Side-chain swaps in a minibinder against a DDE transposase family protein

The target is a DDE transposase family protein from Bacteroidota, possibly a single domain of it.

Target sequence: MSAAQTIADKQFLAKILFTTQKLDQKIVAKRVGISETTMSKWVNEFGWKNLRNRLLVGKEQILSDFYEELEEINESIKDKPKGKRYADTKLGDVRIKLTASIRNLETEMSIADIVGAGMRFIKFLQYKGDMNQVNDFTELWNDFIHAELKK

Starting binder sequence: NEEEKEKEIDQKMIKVFSLFRRYQESGDPELLKQFANAFLELATESGDEMSDDQQELVYNLFQNAFKYLSNEDVAEIFRLIAQI

Structure prediction before any mutation:
């Protein structure tokens, strides 16, 4: 393995650790076996802070946007004169749909979450020592994953 | 000591994730299979040697790496692991 390949491999793991686990640069540098100076250079040079924000923002950004819109609706109602602080029909419909969307999204699990949960449960079953249970669960969970993919 | 074992596991993780990097560069489905197999090998064969903290790191890292993959690729990783 060449020195250039070793550096590329360390850089890739550092990228994954930093962008997906919200670890401090110091901790990532220690785990990957690089200096904090090198880590800081990579974070800045390759824009990993922006990448981390994009990777973490998906569902959470959508929820944040929904909550912000709901807050604006509630504030607009509060700004009305006393005795008229209620939503009109159009705003009431938006608020109902927004609340339903928030509840649906807050209870939804991503495919990555579902796969991760299955992998952790397989580890639990392996600790208990019955490989037939491991195989049976794994087959069923795979079927469940594919059912979820088709939604 | 614990610090040397932690470094050894970190070195193994670097090697496992090099397969993942090469998959992202080439799109070669064999590399995705090799990554899944290498992760499984790390989790099972090295599991007794890992502290609870190291095990948590390995599983969280693997699960979070899925953010770089499509839902179809993530489901395929699980299917490959299921073939044990």
């Amino acid at each position: 393995m060449s020195a250039a390949q070793t550096i590329a491999d360390k850089q890739f793991l550092a990228k994954i650790l930093f962008t997906t686990q919200k670890l401090d640069q110091k901790i990532v540098a220690k785990r990957v076996g690089i200096s904090e100076t090198t880590m800081s250079k990579w974070v800045n040079e390759f824009g990993w802070k922006n990448l981390r924000n994009r990777l973490l923002v998906g569902k959470e950004q959508i929820l944040s946007d929904f909550y912000e819109e709901l807050e604006e609706i509630n504030e607009s109602i509060k700004d009305k004169p006393k005795g008229k602080r209620y939503a009109d029909t159009k705003l009431g419909d938006v608020r109902i749909k927004l609340t339903a969307s928030i509840r649906n999204l807050e209870t939804e699990m991503s495919i990555a979450d579902i796969v991760g949960a299955g992998m952790r449960f397989i580890k639990f079953l392996q600790y208990k020592g019955d490989m037939n249970q491991v195989n049976d669960f794994t087959e069923l969970w795979n079927d469940f994953i594919h059912a979820e993919l088709k939604k | 000591n614990e610090e040397e074992k932690e470094k050894e596991i970190d070195q193994k993780m670097i090697k496992v994730f090099s397969l993942f990097r090469r998959y992202q560069e080439s799109g070669d489905p064999e590399l995705l299979k090799q990554f899944a197999n290498a992760f499984l090998e790390l989790a099972t064969e090295s599991g007794d040697e890992m502290s609870d903290d190291q095990q948590e790191l390995v599983y969280n890292l693997f699960q979070n790496a899925f953010k770089y993959l499509s839902n179809e690729d993530v489901a395929e990783i699980f299917r490959l692991i299921a073939q044990i």

Nothing here is measured: every structure and every effect on binding comes from computational prediction.

Does swapping the binder's isoleucine 84 to glutamine make it stickier? Ile84 ends the chain and has no steady hold on the target.

Result: No, it is predicted to be about equally sticky. Glutamine finds no partner either, which probably explains the indifference. The starting design remains the running best.

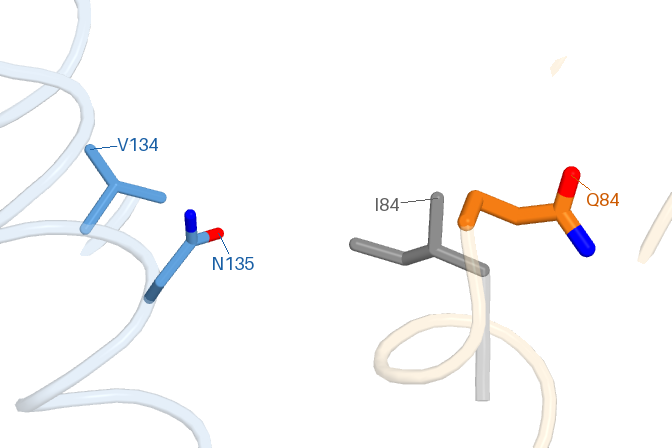
Isoleucine 84 to glutamine near the target's Val134 and Asn135, with the old side chain gray, the new one orange and target residues blue. Throughout, dashed lines are the polar contacts of just the one model drawn; only those that persist from model to model count as bonds in the text.

What happens to binding if we swap phenylalanine 66 to leucine? In the binder's third helix, Phe66 rests against the target's Val115 and Met119.

Result: Predicted binding improves, and this variant becomes the running best. Leu66 meets the target's Ala112 instead, while the binder's Ile14 and Leu57 gain contacts and its Tyr68 loses some. The smaller hydrophobic side chain may let the helices settle more comfortably.

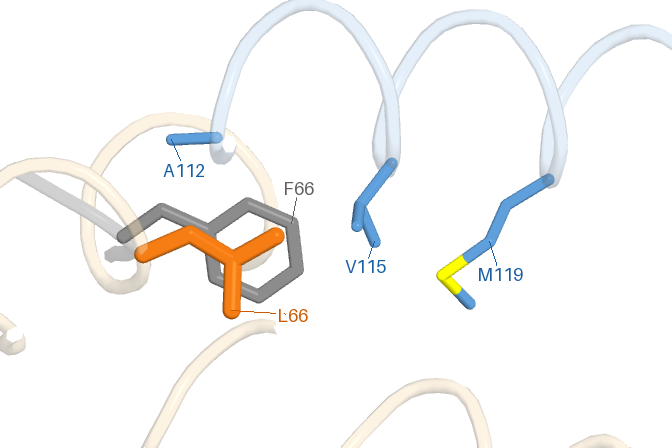
Phenylalanine 66 to leucine, with the target's Ala112, Val115 and Met119.

How does phenylalanine 62 to valine compare with the running best? Phe62, also in the third helix, leans on the target's Met119.

Result: It probably underperforms. Val62 makes no steady contact, and the binder's Ile81 also loses Met119. Valine seems too short to cover the methionine.

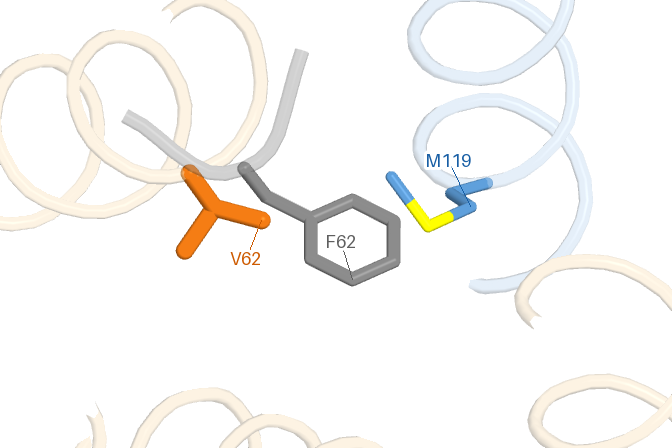
Phenylalanine 62 to valine, with the target's Met119.

Would one expect arginine 21 to valine to weaken binding? From the binder's first helix, Arg21 forms a salt bridge with the target's Asp9 and lies against its Phe12.

Result: No, comparable binding is expected, and the running best stands. Val21 touches the target's Ile16, and the binder's Gln11 gains a hydrogen bond to Asp9. The salt bridge appears replaceable.

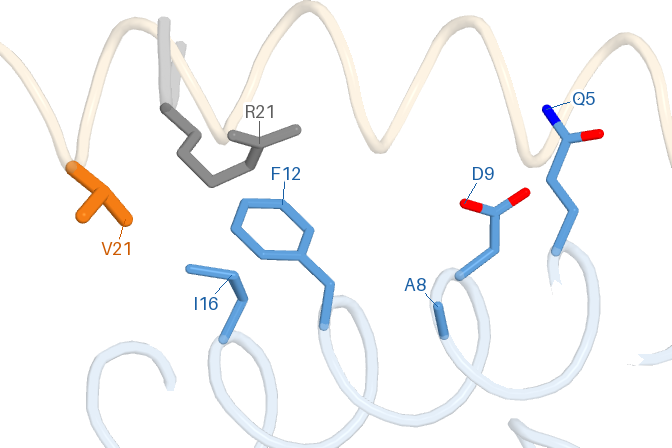
Arginine 21 to valine, with the target's Gln5, Ala8, Asp9, Phe12 and Ile16.

Do glutamine 24 to histidine and arginine 79 to leucine together make the binder stickier? These residues, in its first and fourth helices, have no steady target contact.

Result: No, it is predicted to be less sticky. Leu79 reaches the target's Asn142 and His24 touches nothing, while the binder's Phe17 slips off the target's Phe12 and Ile16. That loss may matter, but neither swap can be singled out.

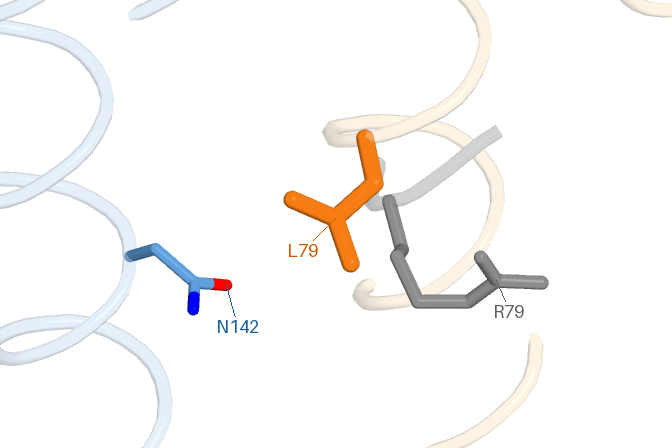
Arginine 79 to leucine, with the target's Asn142.

What happens if we combine phenylalanine 17 to lysine, valine 74 to glutamine and isoleucine 81 to tryptophan? The binder's Phe17 covers the target's Phe12 and Ile16. In the fourth helix, Val74 meets the target's Ile111, Ala112 and Val115, and Ile81 its Met119.

Result: Predicted binding gets much weaker, and no reliable complex emerges. Charged or polar groups on hydrophobic surfaces could be responsible, as could the bulk of tryptophan.

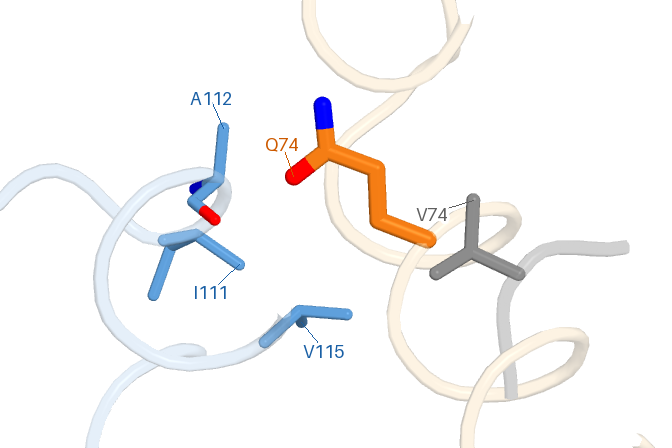
Valine 74 to glutamine, with the target's Ile111, Ala112 and Val115.

How does a variant with isoleucine 14 to leucine, phenylalanine 17 to histidine and leucine 66 to phenylalanine compare? The binder's Ile14 nestles among the target's Asp9, Lys10, Leu13 and Val32; Phe17 covers the target's Phe12 and Ile16, and Leu66 its Ala112.

Result: It probably falls far short of the running best, and its placement is uncertain. The starting design docks with Phe66, so suspicion falls on the first-helix swaps, which change the shape and polarity of a hydrophobic face.

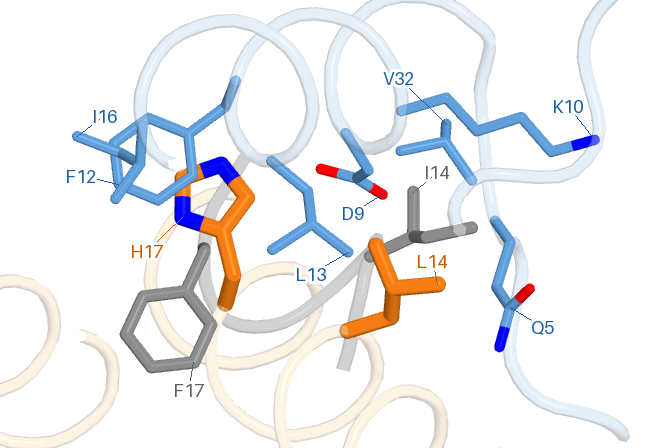
Isoleucine 14 to leucine and phenylalanine 17 to histidine, with target residues including Phe12, Leu13, Ile16 and Val32.

Is glutamine 55 to arginine predicted to weaken binding? Gln55, in the third helix, has no steady target contact in the running best.

Result: Yes, far weaker binding is predicted, with no dependable docking. Lost contacts cannot explain this. Repulsion from the target's nearby Lys123 is one possibility.

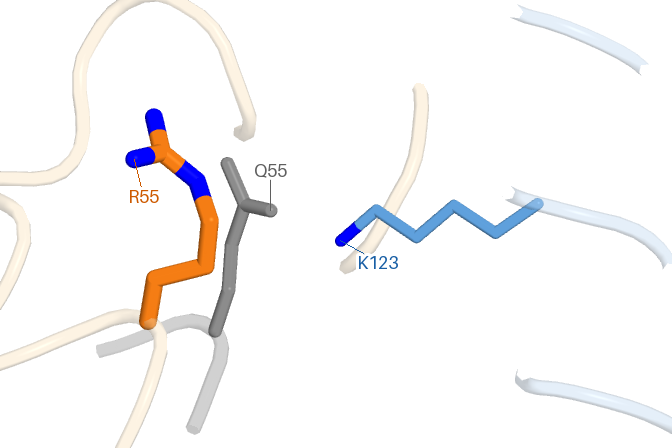
Glutamine 55 to arginine, with the target's Lys123.

Does phenylalanine 78 to leucine make the binder stickier? From the fourth helix, Phe78 fills a pocket lined by the target's Val115, Met119, Ile122, Thr138, Trp141, Asn142 and Ile145.

Result: No, it is predicted to be less sticky. Leu78 keeps only Val115 and Ile145, suggesting that the pocket needs a ring's size as well as its hydrophobicity.

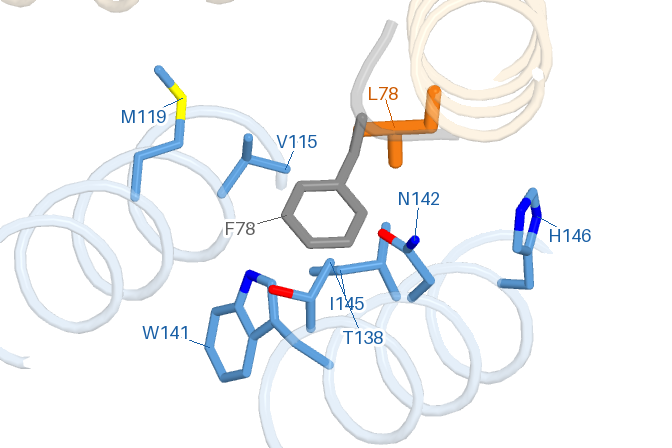
Phenylalanine 78 to leucine, with target residues including Val115, Met119, Trp141 and Ile145.

What happens if we go with arginine 21 to glutamine? The binder's Arg21 still pairs with the target's Asp9 and touches its Phe12.

Result: Predicted binding is roughly unchanged, so arginine stays. Gln21 keeps Phe12 without the salt bridge. As with valine, the charge seems dispensable, perhaps because water competes for it.

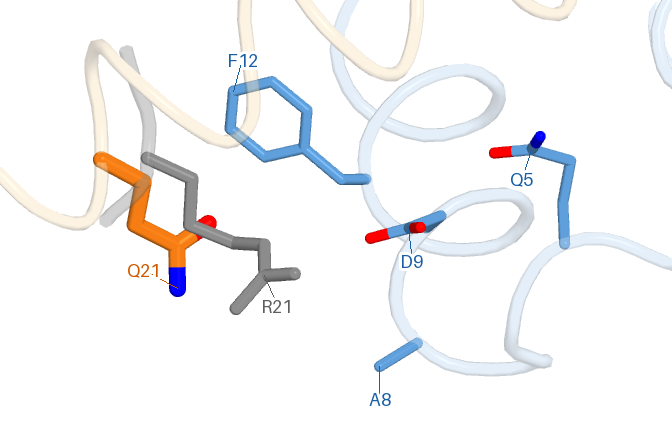
Arginine 21 to glutamine, with the target's Gln5, Ala8, Asp9 and Phe12.

How does leucine 61 to histidine measure up? In the third helix, Leu61 sits against the target's Ile16, Leu17 and Gln21.

Result: It probably underperforms the running best. His61 only grazes the target's Leu17, Gln21 and Arg31, and the binder's Leu57 loses Leu17. A flat, polar ring likely suits this greasy patch poorly.

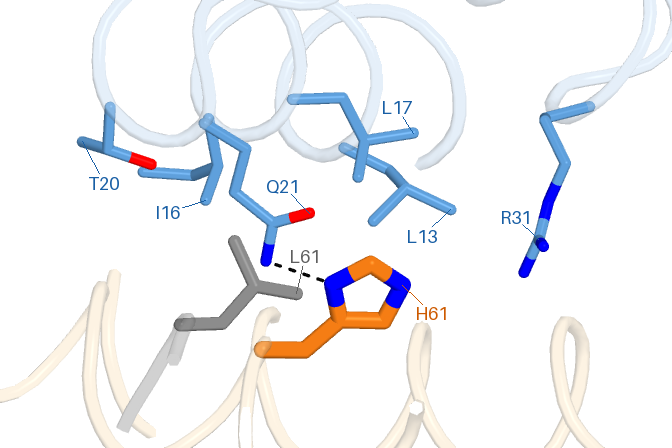
Leucine 61 to histidine, with target residues including Ile16, Leu17, Gln21 and Arg31.

Would one expect phenylalanine 78 to arginine, with arginine 79 to glutamate, to bind less well? The binder's Phe78 occupies the pocket by the target's Trp141, while Arg79 has no steady partner.

Result: Yes, much weaker binding is expected, and no trustworthy arrangement is found. Burying a charge in that largely hydrophobic pocket is a plausible cause, though Glu79 may contribute.

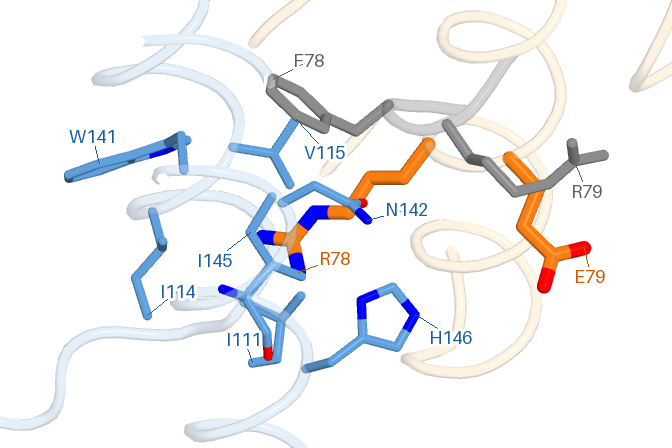
Phenylalanine 78 to arginine and arginine 79 to glutamate, laid onto the earlier design's pose, with target residues including Val115, Trp141, Asn142 and Ile145.

Does phenylalanine 17 to leucine make the binder stickier? Phe17 lies across the target's Phe12 and Ile16.

Result: No, it is modelled as less sticky. Leu17 keeps both partners, so its contacts alone do not explain the drop. The broader ring may fit better, and without it the binder's Ile14 loses the target's Val32.

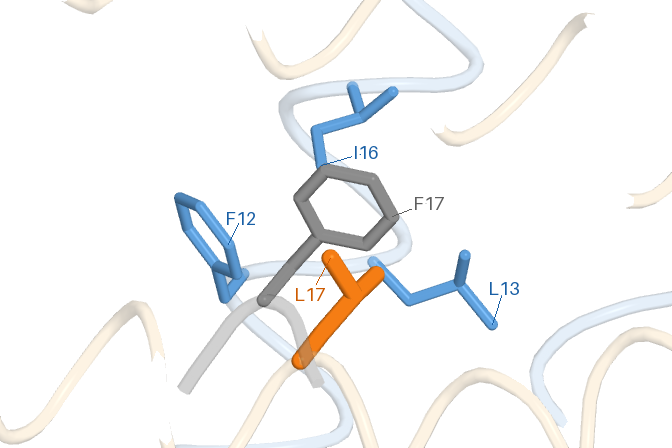
Phenylalanine 17 to leucine, with the target's Phe12, Leu13 and Ile16.

What happens with alanine 82 to threonine? Near the end of the fourth helix, Ala82 just brushes the target's Thr138.

Result: Computed binding improves, giving a new running best. Thr82 now sits firmly against Thr138 with no other contacts changing, so the larger side chain probably fills a small gap.

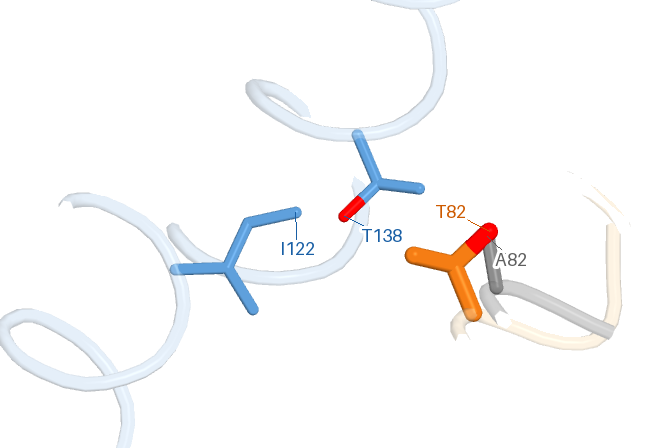
Alanine 82 to threonine, with the target's Ile122 and Thr138.

How does a variant with serine 18 to glycine, aspartate 52 to lysine and glutamate 56 to aspartate compare? The binder's Ser18 touches the target's Asp9; the others, in the third helix, have no steady contacts.

Result: It probably outperforms the running best, and all three swaps carry forward. Gly18 hardly reaches Asp9, and Lys52 and Asp56 find no partners. The contacts do not explain the gain.

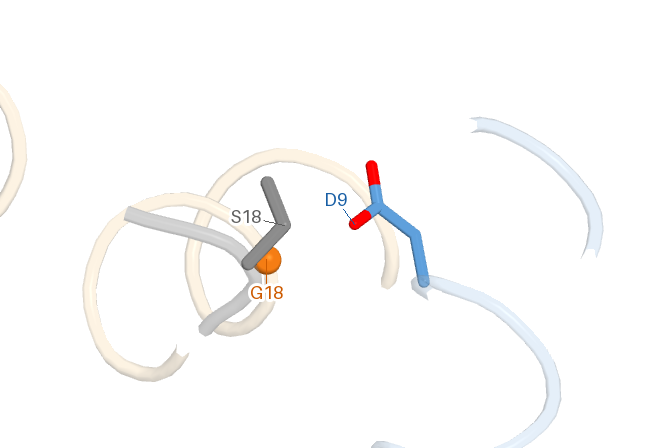
Serine 18 to glycine, with the target's Asp9.

Is glutamine 54 to asparagine plus phenylalanine 78 to tyrosine predicted to weaken binding? Gln54, in the third helix, skims the target's Arg31, and Phe78 fills the pocket by its Trp141.

Result: No, better binding is predicted, and this becomes the running best. Asn54 hydrogen bonds to Arg31, and the binder's Glu6 gains a salt bridge there. Tyr78 preserves the ring's packing and adds a hydrogen bond to the backbone of the target's Thr138. Either swap, or both, could account for the gain.

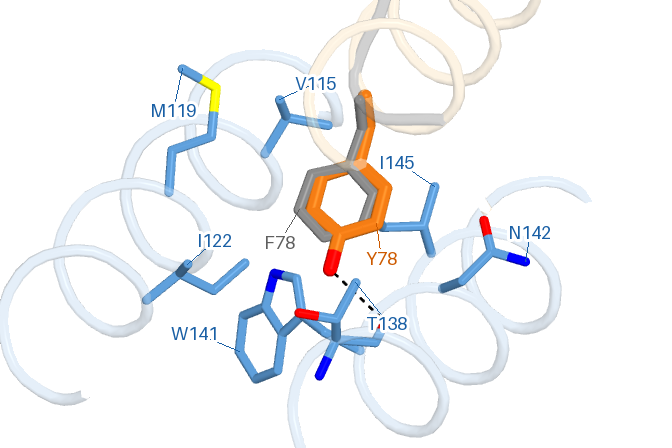
Phenylalanine 78 to tyrosine, with target residues including Met119, Thr138, Trp141 and Ile145.

Do tyrosine 78 to leucine and isoleucine 84 to arginine make the binder stickier? Tyr78 fills its pocket and bonds to the target's Thr138, while Ile84 now rests on the target's Thr138 and Asn142.

Result: No, it is predicted to be less sticky. Leu78 retains only the target's Ile145, and Arg84 has no steady contact. An underfilled pocket would fit the earlier leucine result, though Arg84 may share the blame.

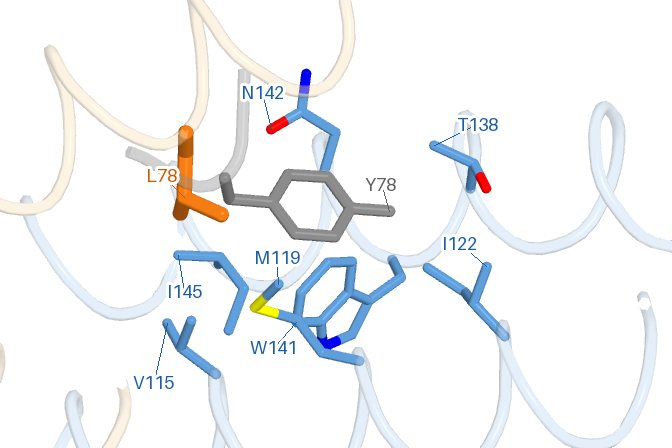
Tyrosine 78 to leucine, with target residues including Met119, Thr138, Trp141 and Ile145.

The best design overall therefore carries Gly18, Lys52, Asn54, Asp56, Leu66, Tyr78 and Thr82. It is predicted to bind far better than the start, with a confidently modelled interface.

Final binder sequence: NEEEKEKEIDQKMIKVFGLFRRYQESGDPELLKQFANAFLELATESGDEMSKDNQDLVYNLFQNALKYLSNEDVAEIYRLITQI

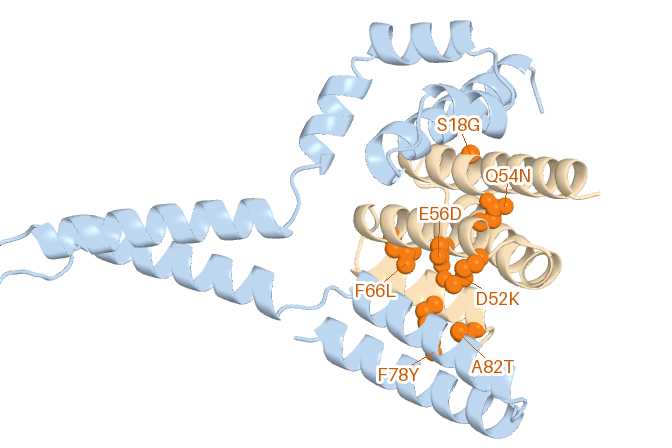
The final complex, with the target pale blue, the binder pale orange and side chains that differ from the start as orange spheres.

What does this target want from a binder? The predictions favor close hydrophobic packing on two surfaces. On one, the binder needs an aromatic ring at 78 in the pocket by the target's Trp141, phenylalanine at 62 against Met119, leucine at 66 against Ala112 and threonine at 82 against Thr138. On the other, phenylalanine at 17 suits the target's Phe12 and Ile16, and leucine at 61 suits its Ile16 and Leu17.

The binder's Ile14, Val74 and Ile81 look worth keeping, and Asn54 and Tyr78 offer hydrogen bonds, though all were tested only alongside other swaps. Position 21 tolerates losing its charge. The predictions argue against shrinking the rings at 17, 62 and 78, putting charged or polar side chains on the hydrophobic patches, and placing arginine at 55.